Mutating a minibinder against a glycoside hydrolase

A tryptophan on a loop is the landmark of this site, which also holds other aromatic rings and several basic side chains. The target is a glycoside hydrolase from the Terrabacteria group, possibly one domain of it, and the binder has 66 residues. All structures and binding effects here are computed by a model, not measured.

Target sequence: MNNQANIDQTSKDNSLLPAHFITDKATLSDPHGIYADCCRKFQGIPGIERTEAGSIYTVFYTGTETEGNGNFLLIHRCRDSDGKNACDLDFSETIMAVVPPTENTRCYDPCLWISPDKKLRLFWAQSCGWYDGRCGVWCSVCENPDADVPCFSAPERIANGIMMNKPTVLSSGEWLLPCAVWKVANSEYNYLPAERFSNVYRSTDSGKTYALYSHSDYPDRHFDEHMIYERRDGSLVMLIRAKNGIGEAFSYDRGKTFTGERDSGLGGPNSRFFVRRLKSGRLLLVNHVNFKGRNNLTALLSDDDGQSWKYSLLLDERGDVSYPDGVEGSDGYIYIIYDYNRNSDREILMAKLREEDIIAGRLVSDGSALKIVTNKAFG

Starting binder: FVERVEKAISKFKGVLAEFLRAMLKDFQEKKAASPGSQAEKLKADLMEDLAVALENAGYKLKKYYN

The predicted pose of the binder on its target:
């Protein structure tokens, strides 16, 4: 049974109302409107996905001079990416803004994911204030992402907490969603004490319904980012953002229980990371290495199912690079998105690369490039 | 200690400031409910939490807390 607040209890606070989608091109392109690059003063926390046909979607959190009420999401698209050099990919097309329902709410921490049924799913967090305990994960589905006019379904609230990391599809077919309720959040606002964990929501019906299924409780976890991968033997590993590196927990029952919470030994500067199994069977990890804060964003590979990470490629050496998301495209390239200086440079960047580049520790593939700016705000 | 934290927090507005004040309030409640031997750990925990919250929002705590 989920502990979502009753709508009647929040009727005077419109934070539980669905977001609005803005798709009107004139509104989105208005140089004096709040969506214009010259008017946005903060952005970051990006997501990326790529269709089989070569459409690349990006999403990011943006708006006022920092994380504030009224902040929204922008979704951009690059069409016809097959065979193009990374520097020629054009992300200028704004598809949609996801706008909070009231002036005292915000939409943030988005996730893009193409599910096994090939639909493009958009998830986001929505709350009143910084960490209102009514914070929830919302979802919208696009069944036509390659169309001239892609359409996103009406928002549906699917979980408590925040989920910016992609779901994991188990070999047995169910979807596990890494939704967390903040541990560090003030208890006055984050009043879901029975759910204050690295939670796992599950769908067994291809995203028609979602239910709170399980959790882990790593003592050193911080904020809300975790992500799950399935090992070759069918067991699961949950990686967990922590104050001191990255925690891990294990499941041997397809996610029904997670146990053995411990430090993974991976290190990390208390920030988001990304982990995903590639078509080759290797695991990709994007994390900070040899770091002092949020610098040295690095792609790593494991060919022994996460026991060691012997290959790496430095993506961006600078400070204030963070919050990676990624996708392996049908074209054989890996696309990694991240942010840089959310309230100063306000850049959304991408790397396009192959596994061969990571194995070599440098770019060796013709179509690969690092530090591609896909969006910048000038407000 | 608390006065210096309050001074640093006062440099921010809006929902970020609300969050930082909530963290300080939580610290003060934990400190009041804890043995005195835990005071330094609680202070270190607060400073780390503030630093990361500010870094998530694009700021460096060091710039505001002296």
């Amino acid at each position: 049974m989920n502990n979502q607040a009753n709508i009647d209890q929040t009727s005077k606070d419109n934070s539980l109302l669905p977001a609005h989608f803005i798709t009107d091109k004139a509104t989105l392109s208005d140089p004096h409107g709040i969506y214009a690059d010259c008017c946005r003063k903060f952005q970051g926390i990006p997501g990326i996905e790529r269709t089989e046909a070569g459409s690349i979607y990006t999403v990011f959190y943006t708006g006022t001079e920092t994380e504030g009420n009224g902040n929204f999401l922008l979704i951009h698209r690059c069409r016809d990416s097959d065979g193009k050099n990374a520097c020629d990919l054009d992300f200028s097309e704004t598809i949609m803004a996801v706008v909070p329902p009231t002036e005292n709410t915000r939409c943030y921490d988005p996730c893009l994911w193409i599910s096994p049924d090939k639909k493009l799913r958009l998830f986001w967090a929505q709350s009143c204030g910084w960490y209102d305990g009514r914070c929830g994960v919302w979802c919208s589905v696009c069944e036509n992402p390659d169309a001239d006019v892609p359409c996103f379904s009406a928002p549906e609230r699917i979980a408590n907490g925040i989920m910016m990391n992609k779901p994991t599809v188990l070999s047995s077919g169910e979807w596990l969603l890494p939704c967390a309720v903040w541990k560090v959040a003030n208890s006055e606002y984050n009043y879901l004490p029975a759910e204050r964990f690295s939670n796992v929501y599950r769908s067994t019906d291809s995203g028609k319904t979602y239910a709170l299924y399980s959790h882990s409780d790593y003592p050193d976890r911080h904020f809300d980012e975790h992500m799950i991968y399935e090992r070759r033997d069918g067991s699961l590993v949950m990686l967990i953002r922590a104050k001191n590196g990255i925690g891990e927990a294990f499941s041997y029952d397809r996610g029904k229980t997670f146990t053995g919470e411990r430090d993974s030994g991976l290190g990390g500067p208390n920030s988001r990371f990304f982990v995903r199994r590639l078509k080759s069977g290797r695991l990709l990890l994007v994390n900070h290495v040899n770091f002092k804060g949020r610098n040295n964003l690095t792609a790593l590979l494991s060919d022994d199912d996460g026991q060691s990470w012997k290959y790496s490629l430095l993506l961006d050496e600078r400070g204030d690079v963070s919050y990676p998301d990624g996708v392996e495209g049908s074209d054989g390239y890996i696309y990694i998105i991240y942010d840089y200086n959310r309230n100063s440079d306000r850049e959304i960047l991408m790397a396009k690369l192959r596994e061969e580049d990571i194995i070599a520790g440098r770019l060796v593939s013709d179509g690969s490039a690092l530090k591609i700016v896909t969006n910048k705000a000038f407000g | 200690f608390v006065e210096r934290v309050e001074k640093a927090i006062s440099k921010f507005k809006g929902v970020l400031a609300e969050f930082l004040r909530a963290m300080l309030k939580d610290f003060q409640e934990k400190k009041a409910a804890s043995p005195g031997s835990q005071a330094e750990k609680l202070k270190a925990d607060l400073m780390e939490d503030l630093a990361v919250a500010l870094e998530n929002a694009g700021y460096k705590l060091k710039k505001y807390y002296n």

The binder's second helix lies against target W130, W182 and Y189. Its third helix and the following loop run past target H222, K243, R294 and N343. Each variant mutates the working design, the best binder so far, and is compared with it.

1. What does F19N+A57Q do to the starting binder?

Result: Computed binding goes down sharply, and the model cannot place the variant reliably. F19, on the second helix, originally rests against target W130, Y131, W182 and F223, while the backbone of A57, on the third, hydrogen-bonds to target N343. Asparagine probably suits those aromatic surroundings poorly, though either mutation could be responsible.

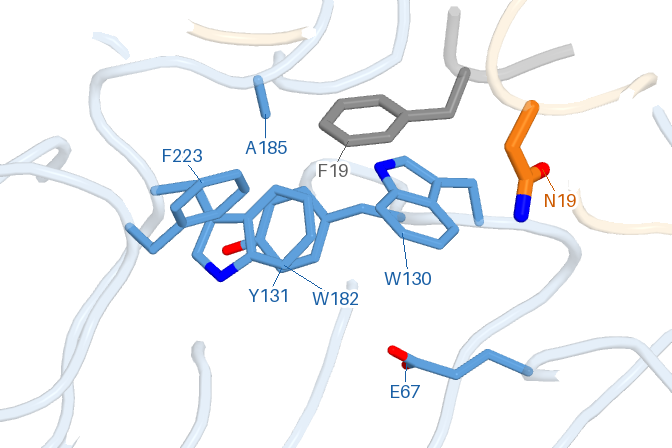
F19N among target residues including W130, Y131, W182 and F223, with the old side chain gray, the new one orange and the target blue. Dashes in these pictures mark polar contacts in a single prediction; the text counts only contacts that most of the models share.

2. How does V52T+Y59F fare?

Result: The modelled interface improves, and this becomes the working design. On the third helix, T52 keeps valine's packing against target H222 and F223 and adds a hydrogen bond to N270. In the binder's loop, F59 touches target T66 and N343 as tyrosine does, and binder A57 now meets target W130. Threonine's hydroxyl on a valine-like shape is a plausible cause, but neither mutation is tested alone.

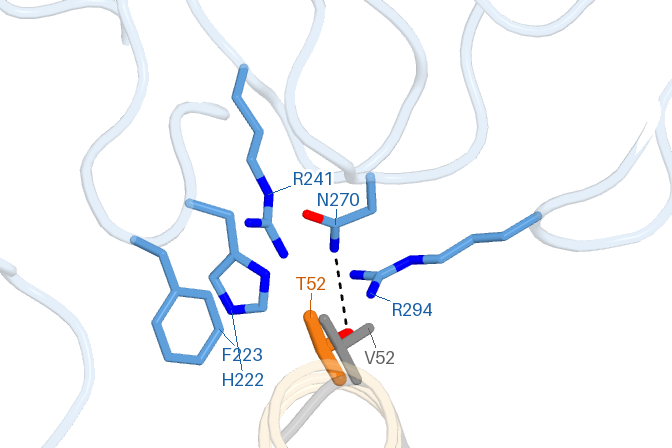
V52T beside target H222, F223 and N270.

3. What follows from D49N+A53F, both on the third helix?

Result: The variant comes out far behind in the prediction, with no dependable bound structure. In the working design, D49 touches target V184, hydrogen-bonds to H222 and forms a salt bridge with K243, while binder A53 only grazes target F223. The lost charge, crowding by the new ring, or both could explain the drop.

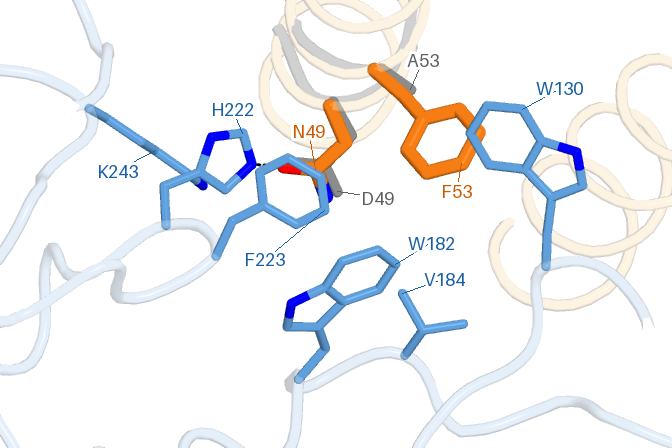
D49N+A53F near target V184, H222, F223 and K243.

4. What is the effect of E55D+F59L?

Result: Computed binding goes down. E55, on the third helix, packs against target R294 and forms a salt bridge with it, whereas the shorter D55 makes only a backbone hydrogen bond there. L59 still touches target N343 but loses target T66. Both side chains seem to lack reach, and their shares of the loss cannot be separated.

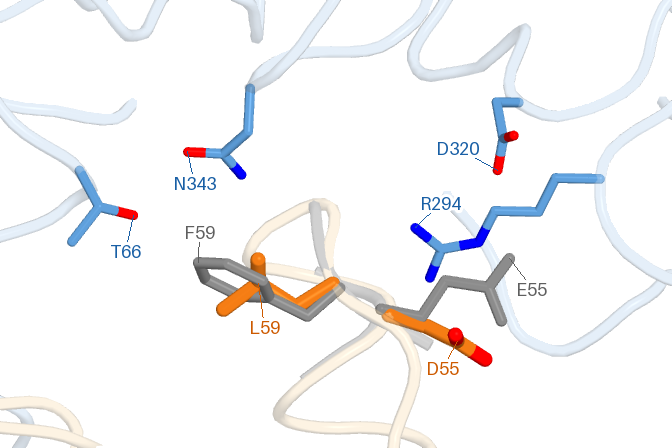
E55D+F59L with target T66, R294, D320 and N343.

5. How does D49S+F59V compare?

Result: The modelled interface deteriorates greatly, leaving the binder's position uncertain. Serine removes the charge that pairs with target K243, and valine offers less surface than the ring lying against target T66 and N343. Either loss may matter.

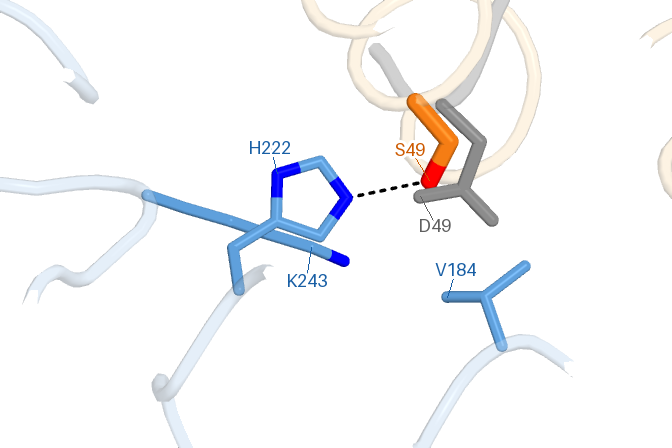
D49S beside target V184, H222 and K243.

6. What about D49S+A57S?

Result: Computed binding falls steeply, again without a trustworthy complex. Besides removing the D49 carboxylate, this variant puts a hydroxyl where A57 meets target W130. Every replacement of D49 has fared very badly, which suggests that the aspartate matters, although each came with a second mutation.

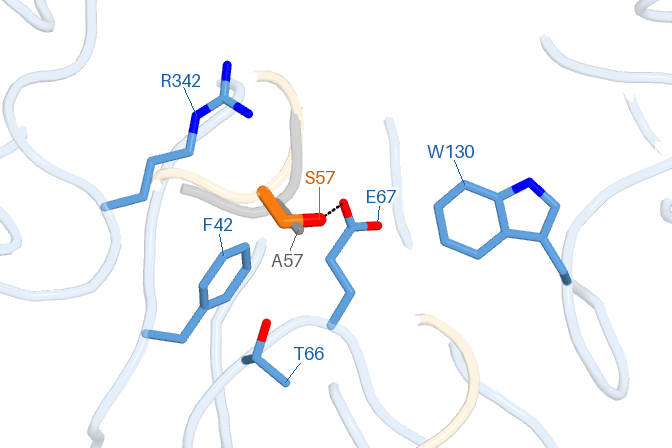
A57S near target T66, E67, W130 and R342.

7. What happens with V15I, on the second helix?

Result: This variant comes out ahead in the prediction and becomes the working design. V15 lies against target N69, G129 and W130, and isoleucine keeps these contacts while also reaching G68 and R106. Its extra carbon probably fills the space between the target's loops more fully while preserving a branched, nonpolar shape.

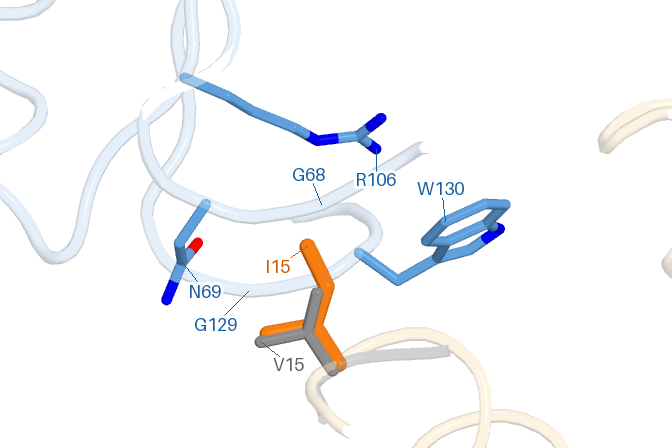
V15I among target G68, N69, R106, G129 and W130.

8. What does A57E+G58R do where the third helix ends?

Result: Computed binding goes far down, and no convincing placement emerges. A57 and G58 both make backbone hydrogen bonds to target N343 in the working design, with the alanine also against target W130. Two long, charged side chains may not fit where the chains approach so closely, and replacing glycine may also restrict the turn.

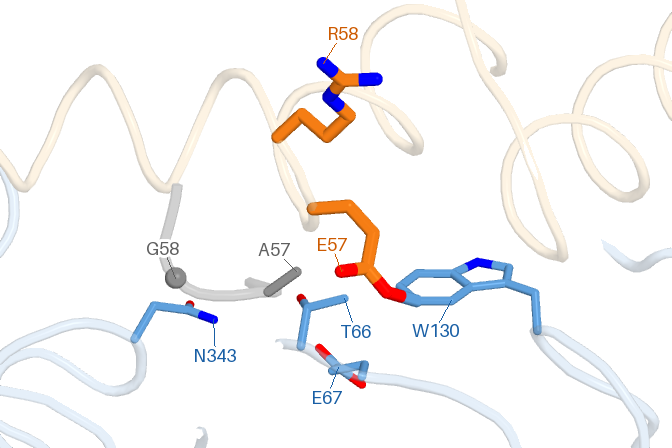
A57E+G58R with target T66, E67, W130 and N343.

9. How does the second helix take F19W+D26G?

Result: The modelled interface deteriorates markedly. W19 retains phenylalanine's current contacts with target W130 and W182 and adds F223, but G26 gives up aspartate's contact with target N186. Elsewhere, binder A57 leaves target W130, and binder E55 loses a backbone hydrogen bond to target R294. The larger ring may shift the binder, or glycine may weaken the helix.

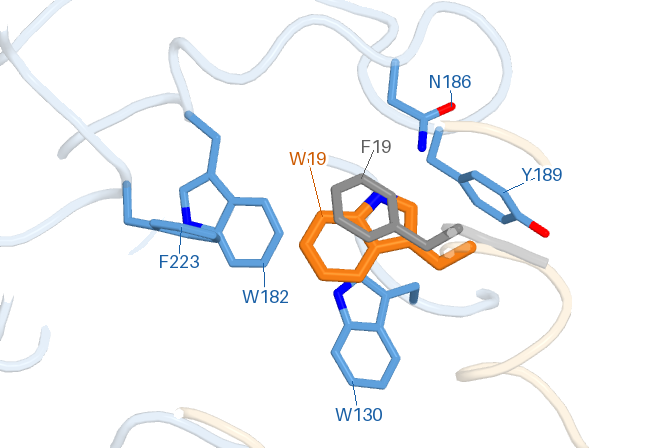
F19W among target W130, W182, N186, Y189 and F223.

10. Where does E18D+E48L land?

Result: Computed binding goes up, so both mutations join the working design. Residue 18, on the second helix, only brushes target Y189 in either form. Residue 48, on the third, rests against target K243 before and after. Leucine may suit the hydrocarbon stretch of that lysine, but the unchanged contacts do not explain the gain.

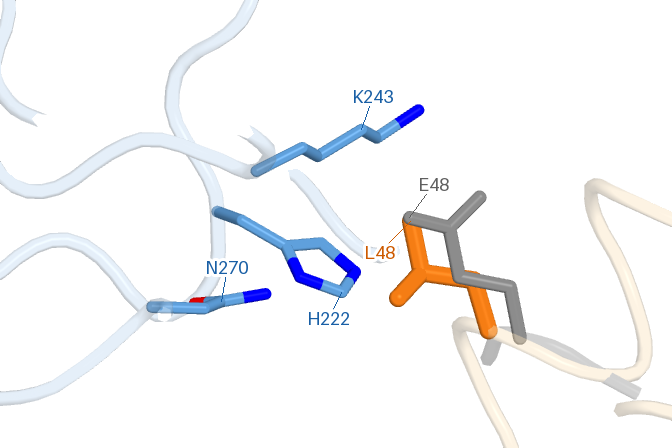
E48L near target H222, K243 and N270.

11. What does A57S do alone?

Result: It comes out behind in the prediction. Serine keeps the backbone hydrogen bond to target N343 but trades alanine's contact with W130 for packing and a hydrogen bond with target E67. Binder G58 loses its backbone bond to target N343, while binder I15 picks up target R106, a contact that comes and goes between models. The new polar interaction apparently does not make up for a methyl group against tryptophan.

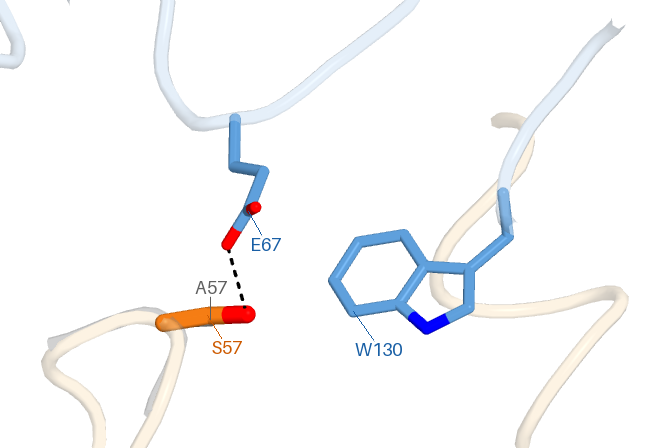
A57S with target E67 and W130.

12. And N56D+A57S together?

Result: Computed binding goes down. On the third helix, N56 hydrogen-bonds to target R241, R294 and Y323. D56 forms salt bridges with both arginines, keeping the Y323 bond and a backbone bond to target R342. S57 again swaps target W130 for E67. Since A57S is unfavorable alone, the new salt bridges evidently fail to rescue it, and the effect of N56D by itself remains unknown.

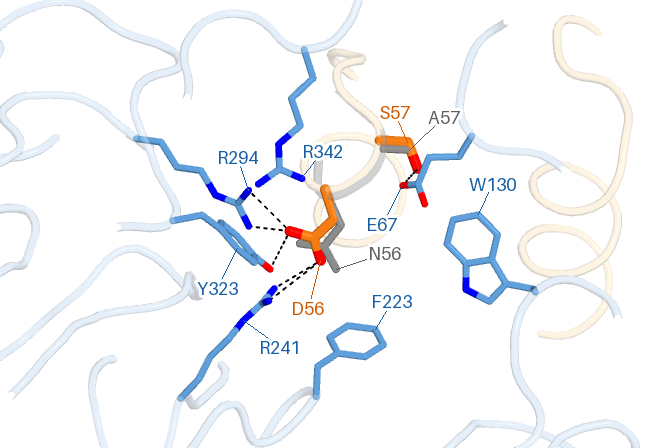
N56D+A57S among target E67, W130, R241, R294 and Y323.

13. What comes of A22Q+E55K?

Result: The prediction puts it far behind and offers no reliable bound arrangement. In the working design, A22 on the second helix sits against target Y189, and E55 pairs with target R294. Lysine could repel that arginine, while glutamine could crowd the tyrosine.

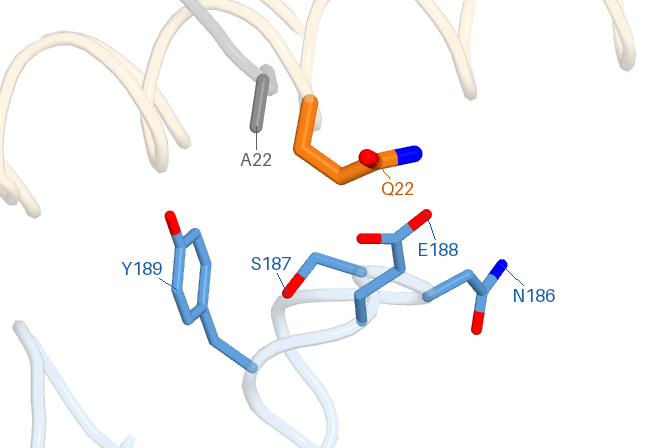
A22Q beside target N186, S187, E188 and Y189.

14. How does E55R fare?

Result: The modelled interface deteriorates. E55 bridges to target R294 but also lies near the similarly charged target D320. Arginine still touches R294 and makes a backbone hydrogen bond to it, yet the salt bridge gives way to neighboring positive charges. Pairing with R294 appears to matter more than avoiding D320, consistent with the aspartate and lysine variants.

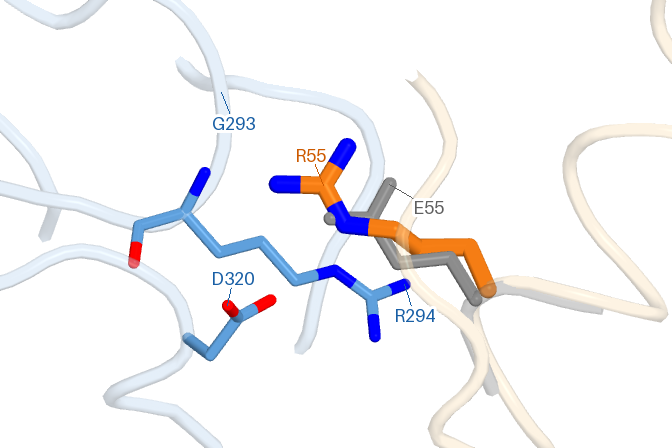
E55R with target G293, R294 and D320.

15. What does F19H change?

Result: Computed binding goes down a long way. F19 now lies against target W130, W182 and Y189. Histidine keeps both tryptophans and hydrogen-bonds to W130, but loses Y189. Binder A57 also parts from target W130, and binder I15 exchanges target N69 for R106. A smaller, more polar ring seems a poor match for this aromatic patch.

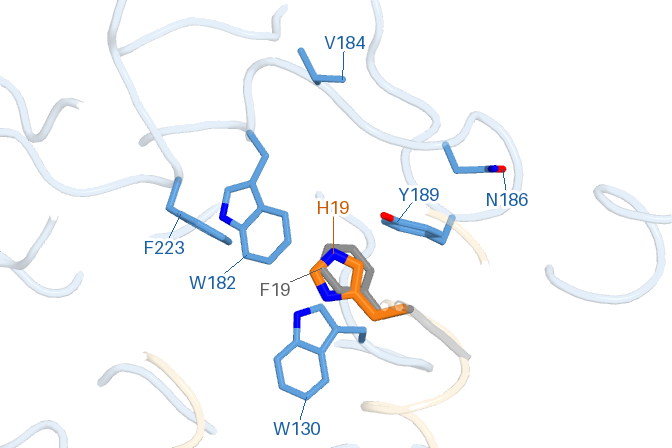
F19H among target W130, W182, Y189 and F223.

The best design overall is variant 10, which carries V15I+E18D+E48L+V52T+Y59F. It comes out far ahead of the starting binder in the prediction, and its interface is modelled with confidence.

Final binder: FVERVEKAISKFKGILADFLRAMLKDFQEKKAASPGSQAEKLKADLMLDLATALENAGFKLKKYYN

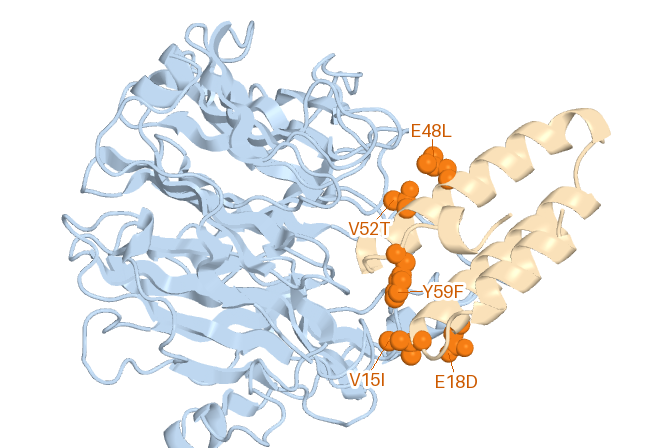
The whole final complex, with the target pale blue, the binder pale orange and the side chains that differ from the start as orange spheres.

For this target, the predictions favor a nonpolar face on the binder's second helix: isoleucine at 15 and leucine at 16 against target W130, phenylalanine at 19 among the aromatic rings, and alanine at 22 against target Y189. On the third helix they favor matched polar groups, with binder D49 at target H222, T52 at N270 and E55 at R294, while binder N56 bonds to target R241, R294 and Y323. Binder A57 and G58 stay small beside target N343. Binder L48 and F59 supply packing, and binder K60, never varied, pairs with target D320.

Single mutations support the choices at 15, 19, 55 and 57, while the rest rely on paired mutations or contacts alone. The predictions argue against a polar residue at 19, a positive charge at 55 and a polar side chain at 57, and probably against giving up the aspartate at 49.